# Side-chain changes in a nanobody designed against a heavy metal-responsive regulator

The target is a heavy metal-responsive transcriptional regulator from Actinomycetota, possibly one domain of it: MLIGQLAERAGVNPKTIRYYEEIGILAAPERTHAGYRVYDESNVELVTFVKAAQRLGLRLDEIKEILAFRERGEQPCAYVRDVLRREVGEIDDRIAELQRLRDELSALDRLADAEPGPGDGDSGPCPLIGHARESPRTARTP

The starting nanobody, numbered sequentially along the chain, is: EVQLVESGGGVVQPGGSLRLSCVASRIDVGFSSMAWYRQTPGNQRDWLATINFFGNLSYADSVKGRFTVSRDNAKNTVYLQMNSLRPEDTALYYCRDLWLNYWGQGTLVTVSS

Modelled complex:
Amino acid sequence: MLIGQLAERAGVNPKTIRYYEEIGILAAPERTHAGYRVYDESNVELVTFVKAAQRLGLRLDEIKEILAFRERGEQPCAYVRDVLRREVGEIDDRIAELQRLRDELSALDRLADAEPGPGDGDSGPCPLIGHARESPRTARTP
Amino acid sequence: EVQLVESGGGVVQPGGSLRLSCVASRIDVGFSSMAWYRQTPGNQRDWLATINFFGNLSYADSVKGRFTVSRDNAKNTVYLQMNSLRPEDTALYYCRDLWLNYWGQGTLVTVSS
Repeated sequence: MLIGQLAERAGVNPKTIRYYEEIGILAAPERTHAGYRVYDESNVELVTFVKAAQRLGLRLDEIKEILAFRERGEQPCAYVRDVLRREVGEIDDRIAELQRLRDELSALDRLADAEPGPGDGDSGPCPLIGHARESPRTARTP
Repeated sequence: EVQLVESGGGVVQPGGSLRLSCVASRIDVGFSSMAWYRQTPGNQRDWLATINFFGNLSYADSVKGRFTVSRDNAKNTVYLQMNSLRPEDTALYYCRDLWLNYWGQGTLVTVSS
């Protein structure tokens, strides 16, 4: 298949395929008599693999290391397992951080409901800002 | 040496179902991209379905909606569930490991009335 078909099959544009060739992720392709790049199903799998790994947050150097196992005729089982554990751990940390932020905003919203008196008519500092500044868990360091 | 052994082929009537199995040895199907192909006499092997390294599924248009690829890492086995079989599905079916590029020996499926 030609580069246009590979791009369509893998869900990328042809520039991405040329970039992967340029940085050494893809080997230099075979060419037709007319000089066009020729690809097969293994190229579709490889491009799809790299795209999926990047979407999962794997770094390019990690992807190259995984592909080096393939070139040696090996499976990267332990290496991939370690990389995926790190990625999942990083995602779990980010989820916890976002949940904490959501809980803080929800708490501020409940405080606004509990103090309806000066609400919309108060031209002074917003009470919600005052509560956030007073948070007992926030260290006031310079 | 890596080996892929297909099984589950046979004779079935049109509209019927079969489940093909591909048992792998000396390769972990969970750390590979596994594909199914079929071949009719005088033709090249046609790609049918892939379950990739990350578990994503893809299908050829000719089988989409009728065939389902899956894997069981504990049994080191890849499956092809074939439903609504037609006479044109008669072929030799191959399992392929795309990571290290190994092929099975094939299992014959015949769909005839």

All structures and binding outcomes here are predicted by computation; none is measured.

## S to N at position 33

In the binder's CDR1, S33 lies against the target's E45 and hydrogen-bonds to it. The asparagine mutant ranks worse than the starting design and is set aside. It has no reliable pose, perhaps because the larger amide fits poorly where a hydroxyl suffices.

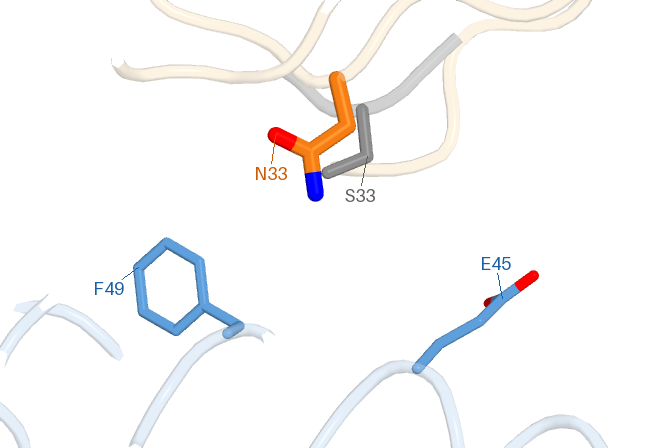
S to N at position 33 beside target E45 and F49, with the old side chain gray, the new one orange and target residues blue. Dashes in these pictures mark polar contacts in a single prediction; the discussion ignores those that don't recur across predictions.

## L to F at position 98

L98, in CDR3, rests on target E45 and hydrogen-bonds to target R70 through its backbone. With phenylalanine, predicted affinity increases, and the change is kept. The ring holds these contacts and extends to target E41 and S42, probably covering the helix more fully. Binder R96 gains a hydrogen bond to S42, while binder W99 loses its backbone bond to R70.

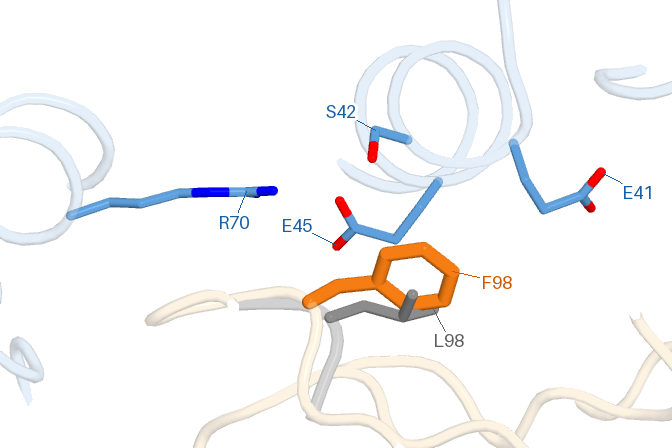
L to F at position 98, with target E41, S42, E45 and R70.

## F to Y at position 53 and F to V at position 54

These CDR2 rings share a hydrophobic patch on the target: F53 contacts F49, P76 and V80, and F54 contacts F49, A52, A53 and L56. The mutant ranks far worse than the best design so far, and its placement is uncertain. Burying a hydroxyl or shrinking a ring could each be costly, but the pair does not separate them.

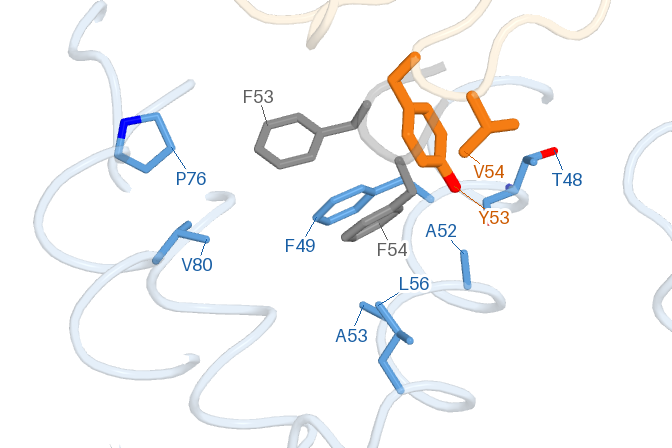
The changes to Y53 and V54, with target F49, A52, L56, P76 and V80.

## S to D at position 32 and F to L at position 54

Binder S32 only grazes target Q75, whereas F54 sits on the hydrophobic patch. Predicted affinity is about the same, and neither change is kept. The pose shifts: D32 has no lasting contact, L54 merely brushes target T48, and CDR1 loses its hold on Q75. New contacts, from binder F53 to target T48 and A52 and from binder F98 to target L46, may compensate.

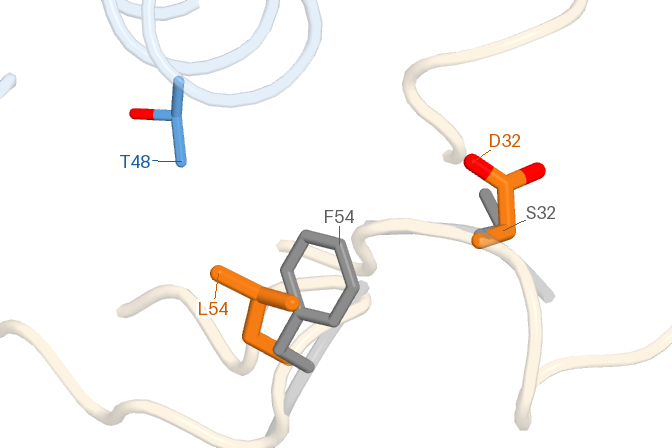
The changes to D32 and L54 in superimposed binders, with target T48.

## F to D at position 53 and F to E at position 54

Both binder rings, which flank the target's F49, become acids. The pair is predicted to destabilize the complex greatly, and no dependable pose emerges. Carboxylates are costly to strip of water, and this nonpolar patch probably offers little in return.

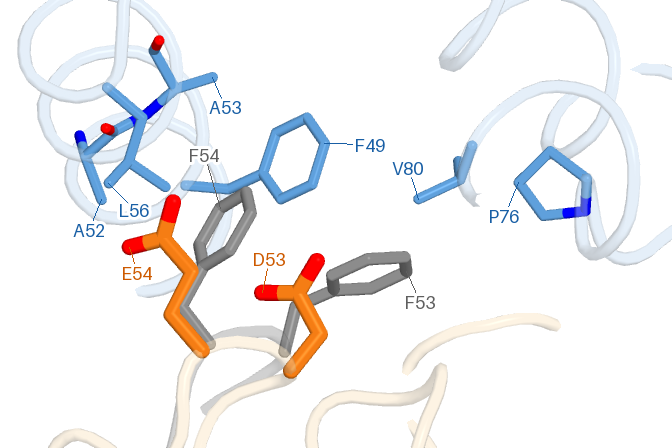
The changes to D53 and E54, overlaid near target F49, A52, L56, P76 and V80.

## S to K at position 33 and F to Q at position 98

Binder S33 and F98 both touch target E45, and the ring also covers E41 and S42. This mutant ranks far worse and cannot be placed with confidence. Although lysine complements glutamate in charge, it may be too long here, and glutamine gives up the aromatic surface.

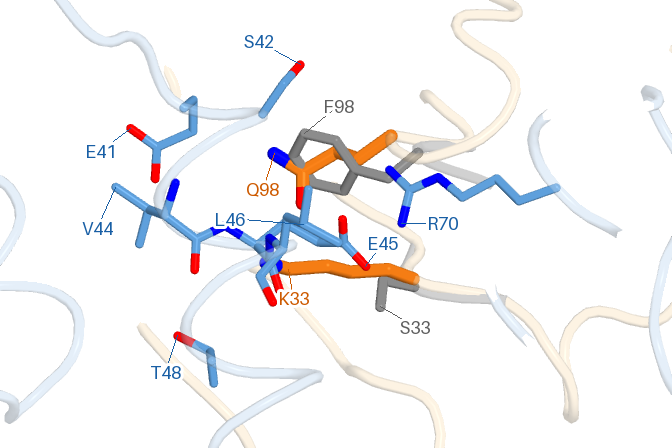
The changes to K33 and Q98, overlaid near target E41, S42, E45 and R70.

## R to S at position 96

R96, in CDR3, hydrogen-bonds to target S42. Predicted affinity decreases with serine, so arginine stays. S96 makes no steady contact, and binder F98 trades target E41 for L46 and R70. Arginine's reach probably matters, and its charge may suit this acidic helix.

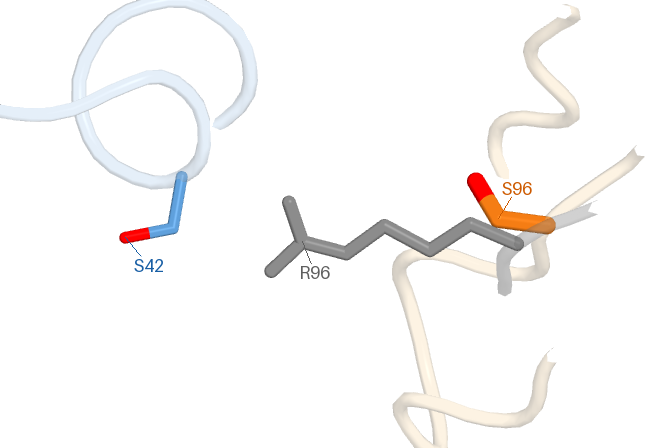
R to S at position 96, with target S42.

## D to S at position 28 and L to R at position 100

The backbone of binder D28 hydrogen-bonds to target Q75, and binder L100 lies on G73 and E74 in the same target loop. Together the changes rank far worse, leaving no trustworthy pose. Arginine might be repelled by the target's R70, but either change could be responsible.

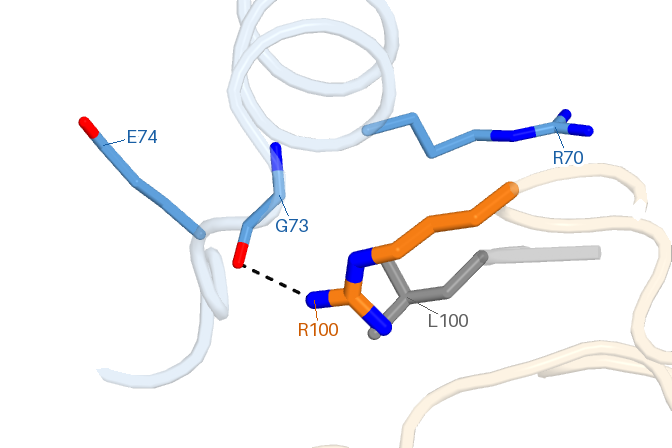
L to R at position 100, with target R70, G73 and E74.

## F to W at position 54 and S to Q at position 58

Binder F54 covers target F49, A52, A53 and L56, while S58, also in CDR2, has no regular partner. These changes are predicted to stabilize the complex, and both are carried forward. W54 reaches further, to target L58, I66 and V80, and hydrogen-bonds to the backbone of F49. Q58 bonds to the backbone of target R9. Either the broader ring or the longer polar side chain could explain the gain.

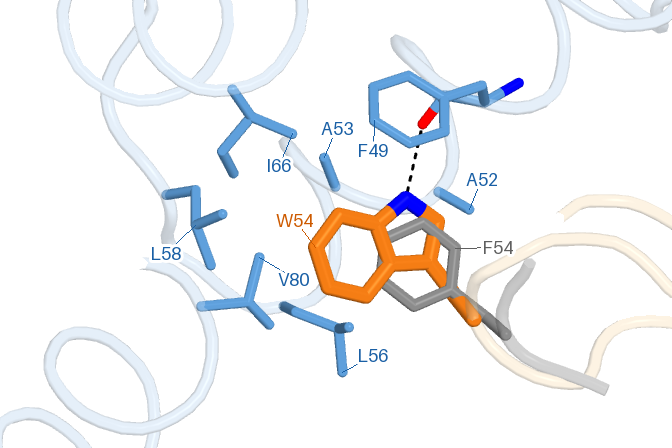
F to W at position 54, with target F49, A52, A53, L56, L58, I66 and V80.

## D to E at position 28 and N to G at position 52

Binder D28 holds target Q75 through its backbone, and binder N52 lightly touches target T48 and A52. The mutant ranks better and becomes the best design so far. E28 keeps the same bond and G52 makes no steady contact, so the contacts do not explain the improvement.

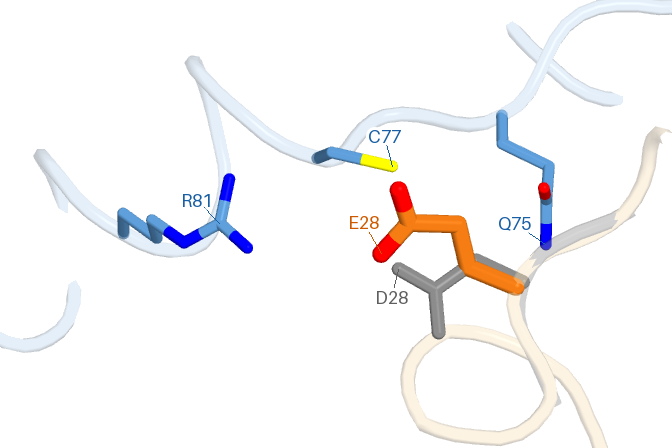
D to E at position 28, with target Q75, C77 and R81.

## S to K at position 32 and N to S at position 56

Binder S32 skims target Q75, and N56, in CDR2, rests against target A52. Predicted affinity decreases sharply. K32 now presses on Q75, while S56 only grazes target T48. Binder R26 gains a backbone bond to Q75, but F31 loses its own and W99 loses contact with that residue. Crowding at Q75 or lost packing at A52 may outweigh the gains.

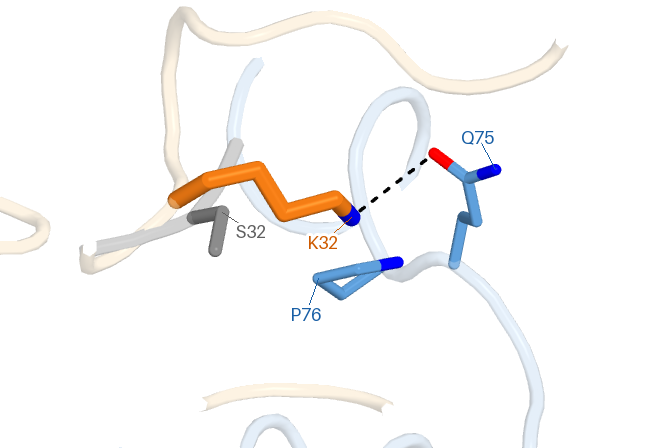
S to K at position 32, with target Q75 and P76.

## E to P at position 28 and S to G at position 33

Binder E28 bonds to target Q75 through its backbone, and S33 bonds to target E45. The mutant ranks worse. Proline, lacking a backbone NH, only leans on Q75, and glycine hardly touches E45. Binder F31 also loses its bond to Q75. New bonds from binder F53 and N56 to E45 apparently fail to make up for these losses.

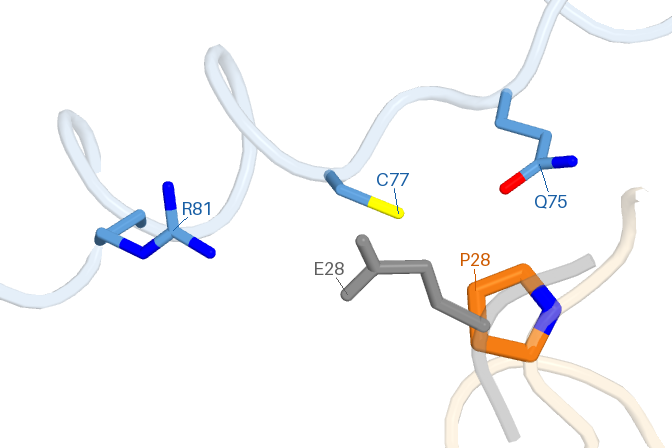
E to P at position 28, with target Q75, C77 and R81.

## F to H at position 98

The binder's F98 spans target E41, S42 and E45. Histidine is predicted to destabilize the complex. It makes only glancing contact with target E45 and R70, and binder R96 loses its bond to S42. A smaller, more polar ring seems to cover this helix less well.

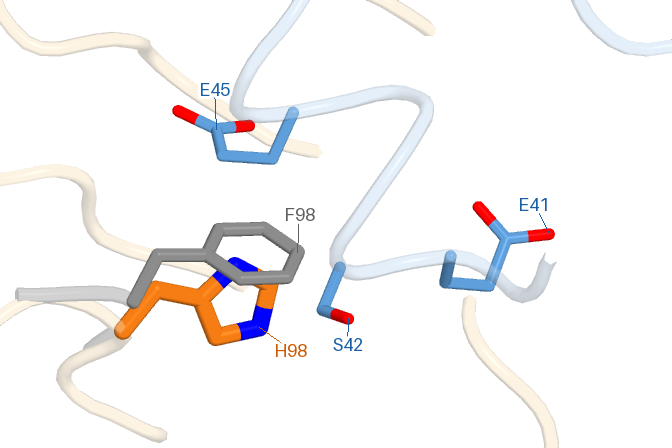
F to H at position 98, with target E41, S42 and E45.

## W to L at position 54

Binder W54 fills the hydrophobic patch and bonds to the backbone of target F49. With leucine, predicted affinity decreases. L54 retains target F49, A52, A53 and L56 but loses L58, I66, V80 and the hydrogen bond; binder R96 also releases target S42. Leucine may underfill the site in this pose, whereas the earlier leucine mutant, paired with D32, held level in a shifted one.

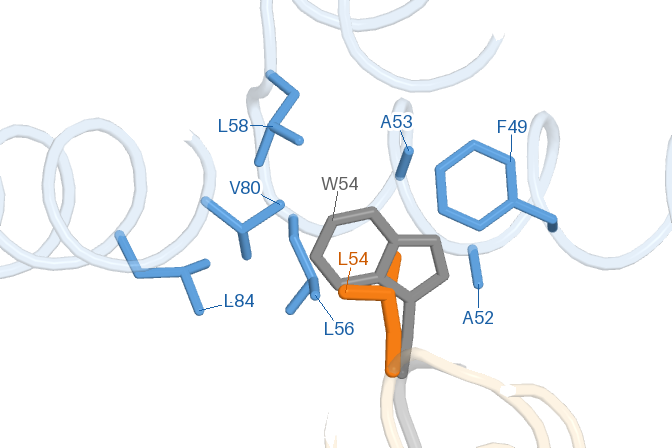
W to L at position 54, with target F49, A52, A53, L56, L58 and V80.

## W to F at position 54 and F to R at position 98

Binder W54 occupies the patch around target F49, and F98 lies along target E41, S42 and E45. The mutant ranks far worse, with no convincing pose. Nearby glutamates do not appear to guarantee that arginine suits position 98, although this pair alone cannot assign the loss.

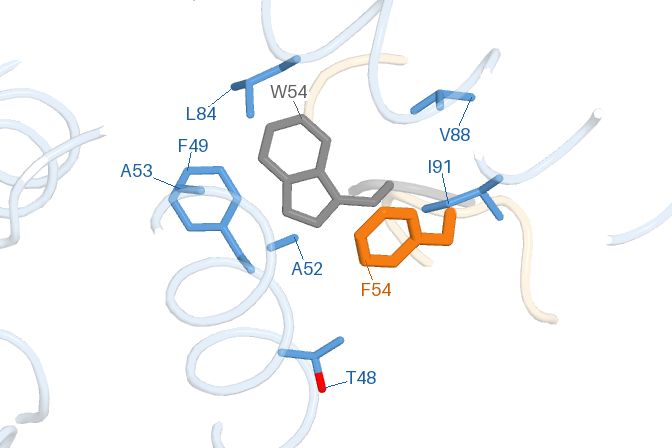
W to F at position 54, with target T48, F49, A52 and A53.

## W to F at position 54

Here only the binder's W54 is replaced, the ring that reaches target L58, I66 and V80. Predicted affinity is essentially unchanged, and tryptophan stays. F54 contacts target F49, A52, A53 and L56, as leucine does, and binder Q58 gains a bond to target R9. Aromatic shape may therefore matter more than tryptophan's extra contacts. The result also points to R98 in the preceding loss, and suggests that Q58 contributes to the earlier gain.

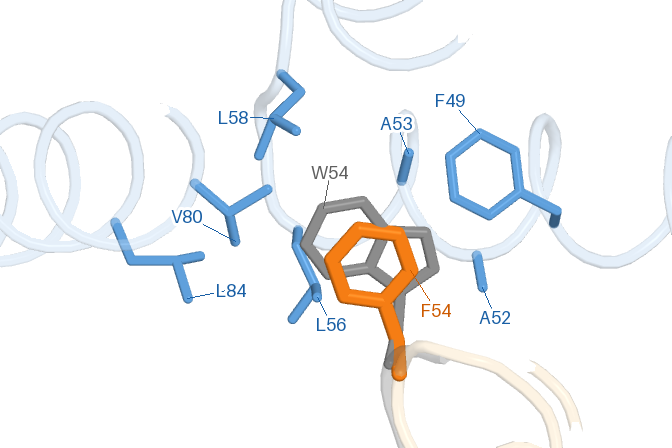
W to F at position 54, with target F49, A52, A53, L56, L58 and V80.

## The resulting design and what the target favors

The best design overall carries E28, G52, W54, Q58 and F98: EVQLVESGGGVVQPGGSLRLSCVASRIEVGFSSMAWYRQTPGNQRDWLATIGFWGNLQYADSVKGRFTVSRDNAKNTVYLQMNSLRPEDTALYYCRDFWLNYWGQGTLVTVSS

It ranks far better than the start, and its predicted interface is moderately confident.

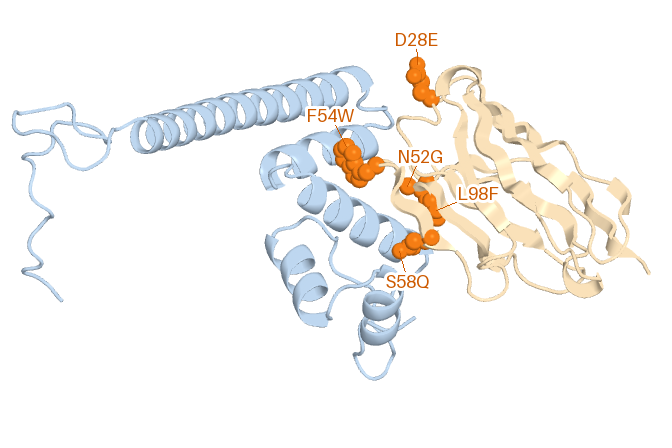
The final complex, with the target pale blue, the binder pale orange and changed side chains as orange spheres.

The predictions favor an aromatic core around the target's F49: phenylalanine at binder position 53, tryptophan or phenylalanine at 54, and W99, which is never varied. Along the target helix bearing E41, S42 and E45, they favor phenylalanine at binder position 98, a long arginine at 96 and a small serine at 33. At the edges, the backbones of binder residues 28 and 31 hold target Q75, and binder Q58 reaches target R9, though its contribution is not isolated.

The predictions argue against acids on the hydrophobic patch, leucine alone at 54, polar or charged replacements at 98, larger side chains at 33 and a short one at 96. Proline at 28, lysine at 32 and arginine at 100 are also suspect, but each appears only alongside another change.